# Designing a minibinder for a bacterial coiled-coil surface

A helical surface that mixes charged and nonpolar side chains poses a chemical problem. A binder has to cover the nonpolar groups without cutting the charged ones off from water or from a partner. Here the surface belongs to a coiled coil domain-containing protein from Gammaproteobacteria, possibly one domain of it, and the binder has 88 residues.

Target sequence: MRVNDKELYQQKYQAQLDGVQADVDKLKARAQSAKADAQIDLNKLVDDLEHQLKTASAKLTELSHAGEGAFDTMKKGVETSWESLKNSVHDAVGKFKDQGLK

Starting binder: SEREDFREFIRLSREADRQFRAYRRLRRRMRENGGSLELAIELALIRMKILDITFDFMLFAKDRFGEDSPYYKIASRMYERALREMNS

All structures and binding outcomes here are computed, and none comes from an experiment. Each mutant is made from, and compared with, the best design so far, called the working design. Mutations always refer to the binder.

## E38W, I41V, Y79S

What happens when helix 2 takes E38W and I41V, and helix 3 takes Y79S?

Prediction: Binding is much weaker, and the mutant has no reliable docking arrangement. In the starting binder, Glu38 forms a salt bridge with target Lys97, Ile41 rests against target Asp23 and Val93, and Tyr79 hydrogen-bonds to target Gln11. The mutations remove a charge and shorten the other side chains, but their effects cannot be separated.

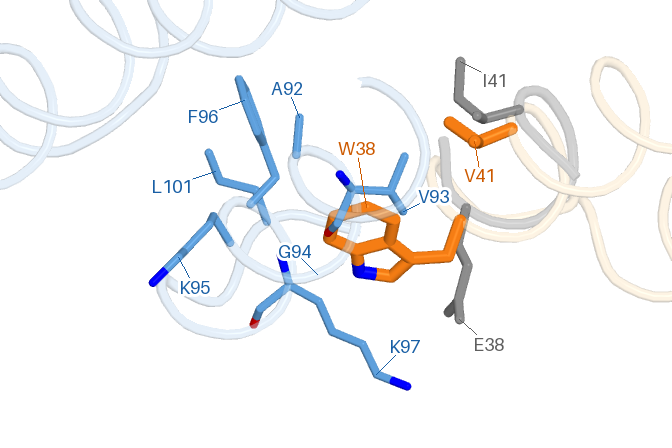
E38W and I41V are overlaid on the earlier pose near target Val93 and Lys97, with old side chains gray, new ones orange and target residues blue. These views use one predicted model apiece and draw its polar contacts as dashes; the text counts only contacts that most of the models share.

## M86R

How does arginine fare in place of methionine on helix 3?

Prediction: It comes out behind. Binder Met86 only grazes target Ala15 and Gln16, whereas arginine lies against Ala15 and pairs with target Asp18. Meanwhile binder Met48 loses target Gly19, and binder Leu51 loses target Lys12. In this design, the new salt bridge may not repay the packing lost nearby.

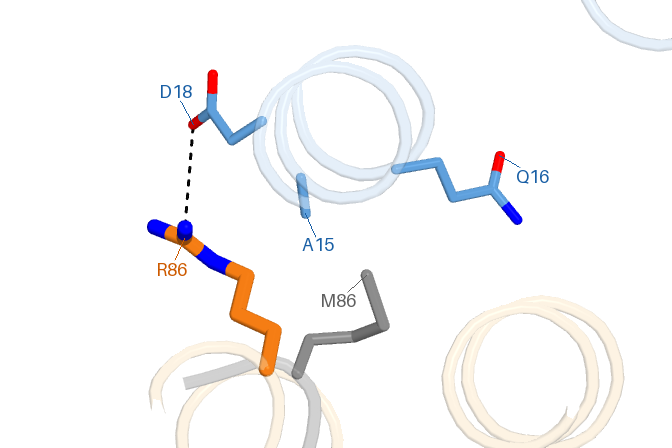
M86R is shown with target Ala15, Gln16 and Asp18.

## E38L, M58F, Y79H

What follows from E38L and M58F in helix 2, with Y79H in helix 3?

Prediction: The loss is large, and no dependable pose emerges. Leucine cannot reproduce binder Glu38's charge pairing with target Lys97. Histidine may not reach target Gln11 as tyrosine does, and phenylalanine adds bulk where methionine just brushes target Leu8. Any of these could contribute.

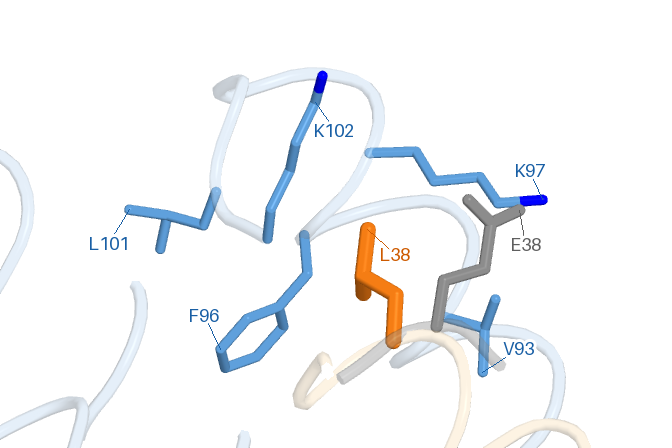
E38L appears beside target Val93, Phe96 and Lys97.

## L45K, D52Q, L59I

How does the binder respond to these three mutations along helix 2?

Prediction: Binding weakens sharply, leaving the placement uncertain. Binder Asp52 forms salt bridges with target Lys12 and Lys86, which neutral glutamine cannot do. Lysine brings a charge to where leucine meets target His90, and isoleucine reshapes the side chain against target Tyr9. Losing the acid is one plausible cause among several.

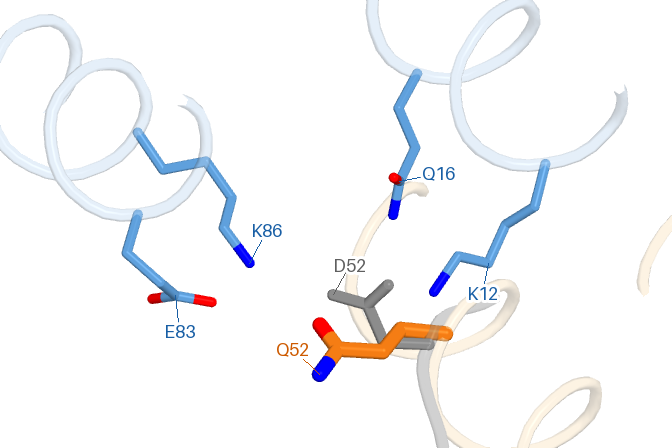
D52Q is overlaid on the earlier pose among target Lys12, Gln16, Glu83 and Lys86.

## A44L

What does leucine do in place of this helix 2 alanine?

Prediction: The mutant comes out ahead and becomes the working design. Binder Ala44 scarcely reaches target Asp23, but leucine packs against target Val20, Asp23 and Val89, probably filling space that a methyl group leaves empty. Its neighbors adjust too. Binder Ile41 gains target Ala92 and Phe96, while binder Leu37 trades target Leu27 and Lys102 for Leu42.

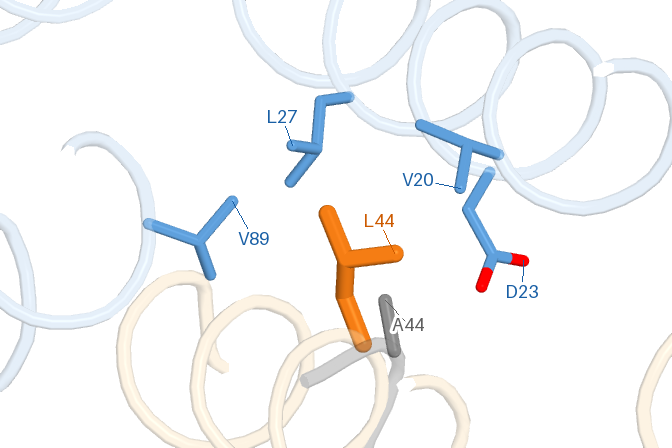
A44L is shown near target Val20, Asp23, Leu27 and Val89, with the old binder overlaid on the new pose.

## L45V, M58N, L59M

Where do these three helix 2 substitutions leave the design?

Prediction: They leave it far behind. At binder position 45, valine keeps target Val89 but exchanges His90 for Val93. Asn58 gives up methionine's contact with target Leu8, and Met59 moves from target Tyr9 to Leu8. Binder Leu44 also loses target Val20, and binder Phe55 loses Leu8. Packing seems to loosen along the helix, despite some new contacts elsewhere.

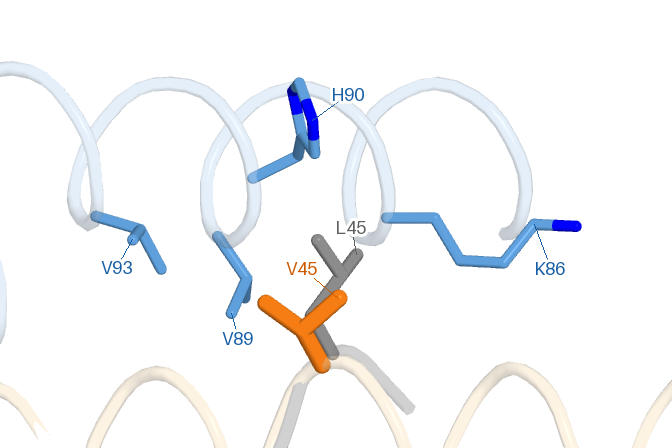
L45V is drawn with target Lys86, Val89, His90 and Val93.

## A40S, L51F, D52E

What if three helix 2 side chains each grow?

Prediction: Binding is substantially weaker. Binder Ser40, like alanine, hardly meets target Leu27 or Arg30. Phe51 adds target Ala15 to leucine's contact with Gln16. Glu52 keeps aspartate's bonds to target Trp82 and Lys86 but loses the hydrogen bond to Gln16, and binder Leu59 leaves target Tyr9. Extra bulk at 51 and 52 may disturb the fit, though neither is tested alone.

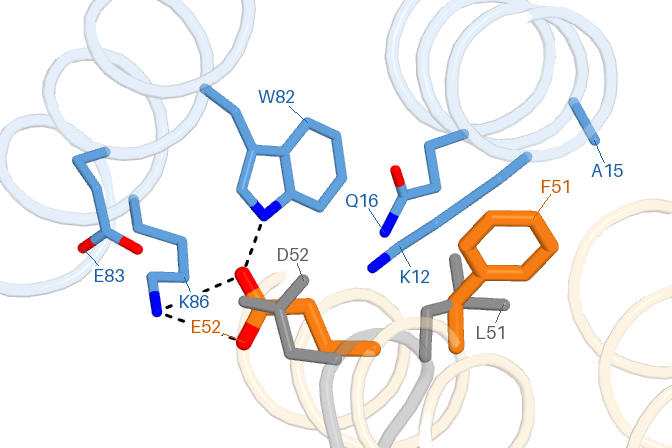
D52E and L51F appear with target Ala15, Gln16, Trp82 and Lys86.

## E38A

What is the effect of trimming this helix 2 glutamate to alanine?

Prediction: The result is a loss. In the working design, binder Glu38 hydrogen-bonds to the backbone of target Gly94 and Phe96 and lies against Lys97. Alanine only skims this loop. A carboxylate can accept hydrogen bonds from exposed backbone NH groups, so glutamate's reach and polarity probably both help.

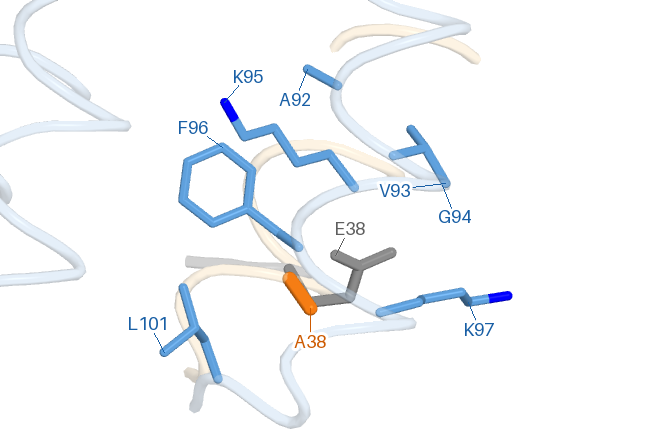
E38A is shown beside the target loop containing Gly94, Phe96 and Lys97.

## L37I, A40Q, L51V

How do L37I, A40Q and L51V work together on helix 2?

Prediction: Binding is stronger, and all three enter the working design. Binder Ile37 keeps leucine's contacts with target Arg30, Leu42 and Phe96. Gln40 settles against target Leu27, which alanine hardly reaches. Val51, although smaller than leucine, touches target Lys12 as well as Gln16, and binder Met86 also gains Gln16. A closer overall fit seems likely, with the credit belonging to the set.

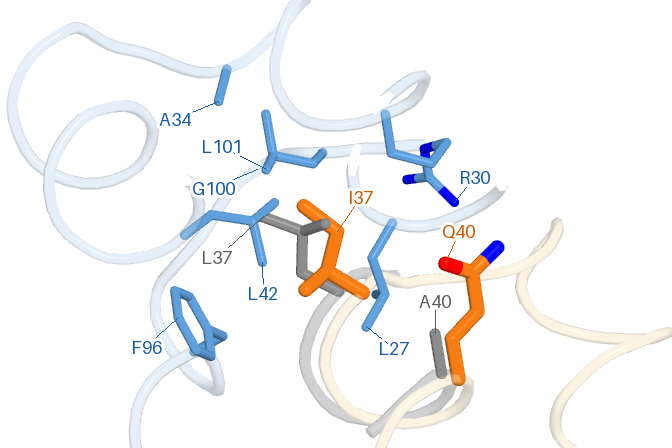
L37I and A40Q are drawn with target Leu27, Arg30, Leu42 and Phe96.

## E38D, M48Q, F55R

What comes of making these three changes along helix 2?

Prediction: The mutant falls far behind, with no trustworthy pose. Aspartate shortens binder Glu38's reach toward the target loop. Glutamine puts an amide where binder Met48 meets target Val20, Trp82, Leu85, Lys86 and Val89. Arginine replaces binder Phe55, which lies against target Leu8, Tyr9 and Lys12, and its charge could repel that lysine.

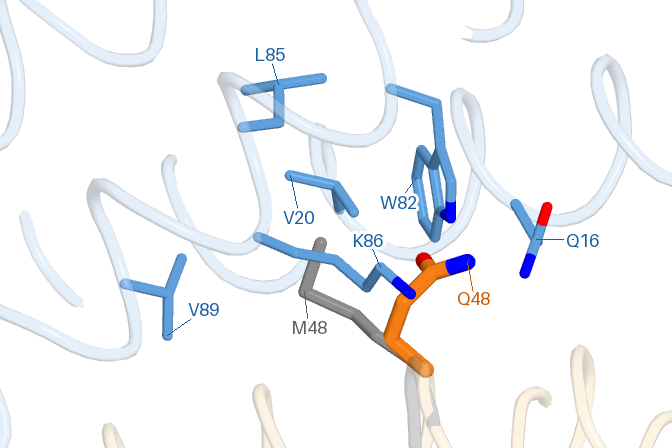
M48Q is overlaid on the earlier pose among target Val20, Trp82, Leu85 and Val89.

## F55M

How does methionine compare with phenylalanine at this helix 2 position?

Prediction: This single mutation brings a large loss. Binder Met55 keeps target Tyr9 and Lys12 but misses Leu8. Far along the helix, binder Ile37 loses target Leu42, and binder Glu38 loses its bonds to the loop backbone. Both side chains are nonpolar, so the ring's broad, rigid shape probably matters, perhaps by steadying the whole helix.

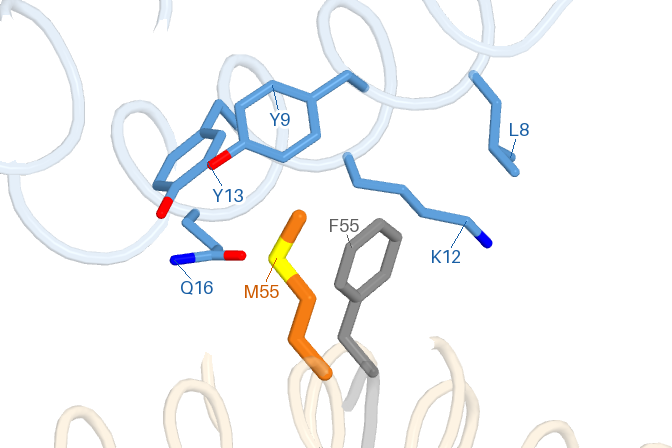
F55M appears with target Leu8, Tyr9 and Lys12.

## M48Q, F55K, M58L

What happens when M48Q accompanies F55K and M58L in helix 2?

Prediction: Binding drops steeply, and the model finds no convincing placement. Lysine removes the binder's ring at 55 and puts positive charge near target Lys12. Glutamine adds polarity near target Trp82, while leucine replaces a methionine at the edge of target Leu8. Given F55M, the missing ring is a likely contributor.

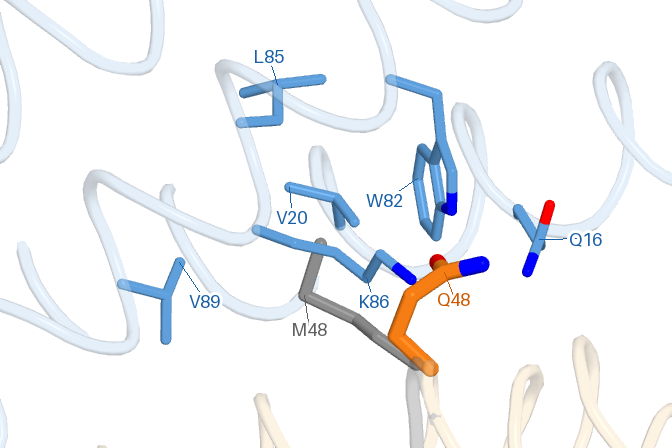
M48Q is overlaid on the earlier pose near target Gln16, Val20 and Trp82.

## Q40E, L45M, F55W

How does helix 2 handle an acid at 40, methionine at 45 and tryptophan at 55?

Prediction: Binding is weaker. Binder Glu40 keeps target Leu27 and adds a salt bridge to Arg30, while Met45 adds target Val93 to Val89 and His90. However, Trp55 misses target Tyr9, as does binder Leu59. Binder Val51 loses target Lys12, and Asp52 loses its bond to target Gln16. Disruption around the larger ring may outweigh the additions.

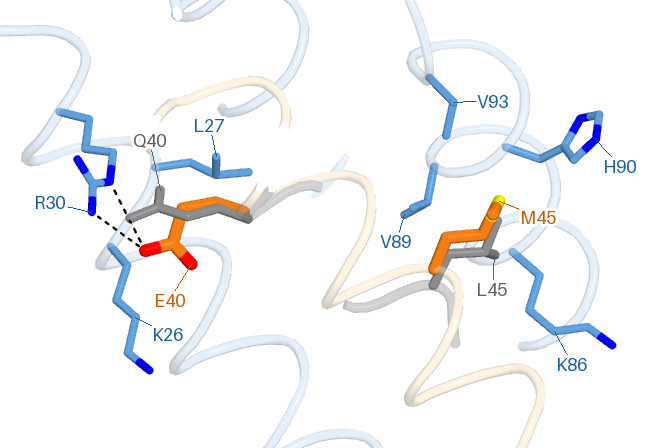
L45M and Q40E are shown with target Leu27, Arg30, Val89, His90 and Val93.

## M48Q

What does glutamine at helix 2 position 48 do on its own?

Prediction: Binding is essentially unchanged, and the working design keeps methionine. Binder Gln48 retains target Val20 and Trp82 and hydrogen-bonds to Gln16, but gives up Leu85, Lys86 and Val89. Binder Glu38's loop hydrogen bonds also disappear, so these are not always decisive. A flexible side chain of similar length seems sufficient, suggesting that the earlier M48Q combinations suffer mainly from their other mutations.

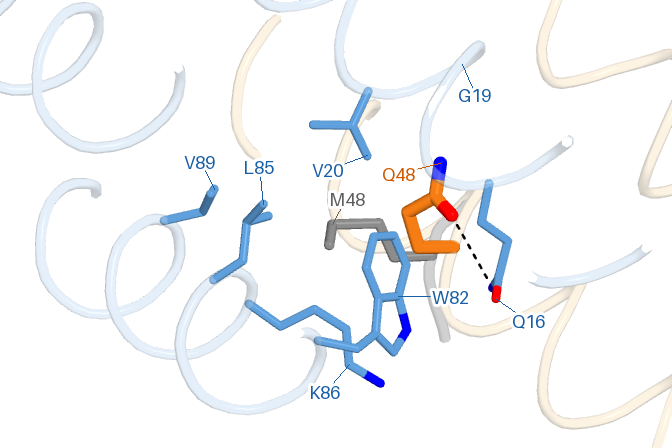
M48Q is drawn with target Gln16, Val20, Trp82 and Val89.

## L45V, D52R, E67D

What results from L45V and D52R in helix 2, plus E67D in a loop?

Prediction: The loss is severe, and the pose is unresolved. Arginine reverses the charge of binder Asp52 between target Lys12 and Lys86. That probably creates repulsion, even with target Glu83 nearby. Valine also shortens the side chain facing target Val89 and His90, while binder Glu67 has little contact with target Asn4 to lose.

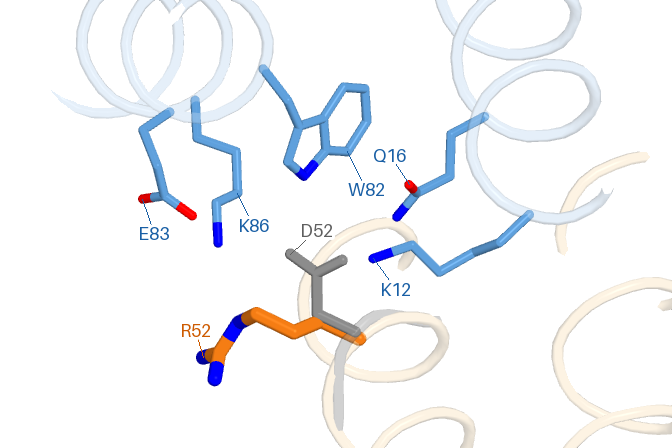
D52R is overlaid on the earlier pose among target Lys12, Trp82, Glu83 and Lys86.

## M48Y

How does tyrosine perform at position 48 of helix 2?

Prediction: It comes out behind. Binder Tyr48 contacts target Gln16 and Trp82 but loses methionine's packing against Val20, Leu85, Lys86 and Val89. Binder Ile41 loses target Ala92, and Glu38 loses its loop hydrogen bonds. Since glutamine is tolerated here and keeps target Val20, the rigid ring is a likelier problem than polarity.

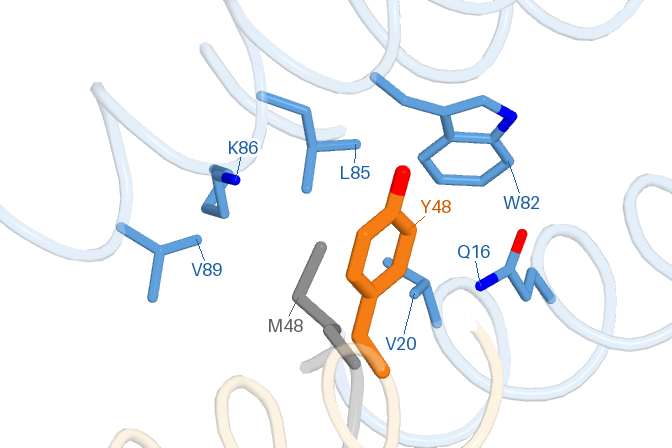
M48Y appears among target Gln16, Val20, Trp82 and Val89.

## S36D, E42D, L45F

What do S36D in a loop and E42D and L45F in helix 2 accomplish?

Prediction: Together they weaken binding. Binder Asp36, like serine, only brushes target Arg30, and Asp42 loses glutamate's faint contact with target Val93. Phe45 adds target Lys86 to Val89 and His90. Binder Glu38 exchanges its backbone bonds for a salt bridge with target Lys97, and Ile37 trades target Leu42 for Leu27. These mixed changes offer no clear explanation.

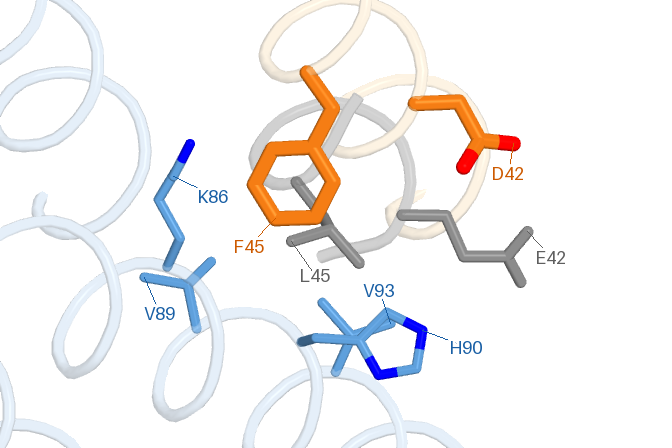
L45F and E42D are shown with target Lys86, Val89, His90 and Val93.

## G35L, R47K, M86R

How does M86R in helix 3 fare alongside G35L in a loop and R47K in helix 2?

Prediction: The combination is a gain and becomes the working design. Binder Leu35 preserves the backbone hydrogen bond to target Arg30, and Lys47 preserves the salt bridge to target Asp23. Binder Arg86 gives up methionine's packing on target Gln16 and Val20, but also pairs with Asp23 and hydrogen-bonds to the backbone of Gly19. Binder Gln40 gains a bond to target Arg30.

In the earlier M86R mutant, arginine pairs with target Asp18 instead. Its value may depend on its surroundings, although the other two mutations could also account for the gain.

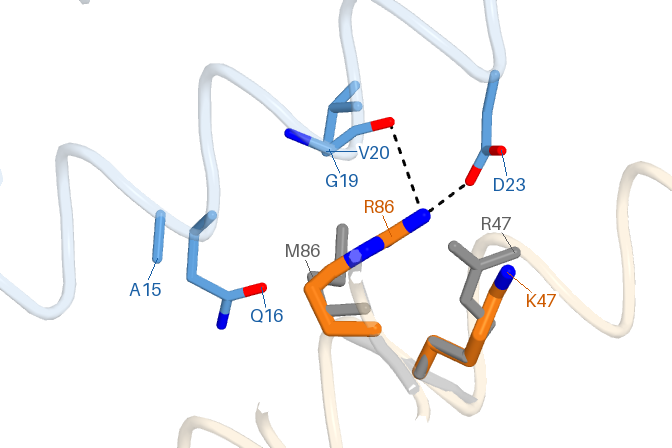
M86R and R47K are drawn with target Gln16, Gly19, Val20 and Asp23.

## L44F

What changes when phenylalanine replaces this helix 2 leucine?

Prediction: Binding stays about level, so leucine remains. Binder Phe44 keeps target Val20, Asp23 and Val89 and extends to Val24, Leu27 and Leu49. However, binder Ile41 loses target Leu27, and Glu38 loses its bond to the backbone of target Phe96. The pocket seems to accept a ring, but leucine may already supply most of the benefit.

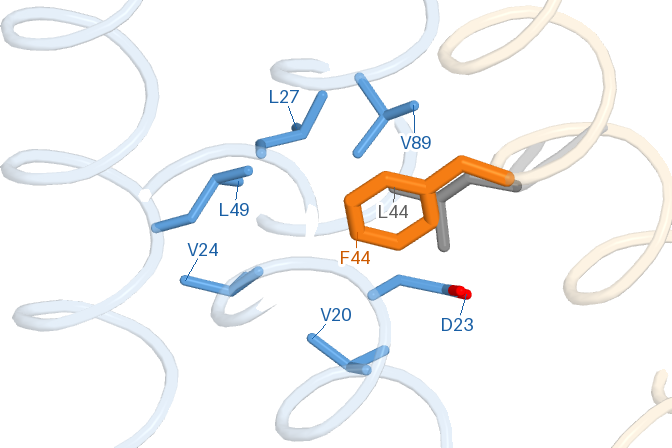
L44F appears among target Val20, Asp23, Val24, Leu27, Leu49 and Val89.

## The resulting binder

The best design carries G35L, L37I, A40Q, A44L, R47K, L51V and M86R. Its predicted binding is much stronger than that of the starting binder, and its interface is modelled with confidence.

Final binder: SEREDFREFIRLSREADRQFRAYRRLRRRMRENGLSIELQIELLLIKMKIVDITFDFMLFAKDRFGEDSPYYKIASRMYERALRERNS

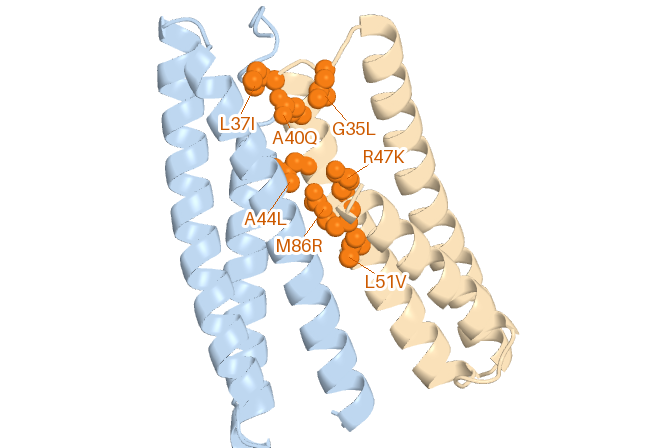
The final complex shows the target in pale blue and the binder in pale orange, with side chains that differ from the start as orange spheres.

## What this target wants

The predictions favor a long helix 2 with well-fitted nonpolar side chains. Single mutations give the clearest guidance. Binder position 55 prefers phenylalanine against target Leu8, Tyr9 and Lys12. Position 44 suits leucine or phenylalanine against target Val20 and Val89, and position 48 suits flexible methionine or glutamine beside target Val20 and Trp82. Position 38 prefers glutamate, facing the target loop from Gly94 to Lys97.

Other preferences rest on combined mutations and are less certain. The favored binder has Ile37 and Ile41 near target Phe96, Gln40 by target Leu27 and Arg30, Leu45 against target Val89 and His90, and a compact Val51 beside target Gln16. Binder Asp52 sits between target Lys12 and Lys86, while binder Lys47 and Arg86 meet target Asp23.

The predictions argue against removing the ring at binder position 55, placing tyrosine at 48, or using alanine at 38 or 44. More tentatively, they discourage replacing Asp52 or Leu45. An added salt bridge or a wider contact is no guarantee of a predicted gain, especially when neighboring packing is lost.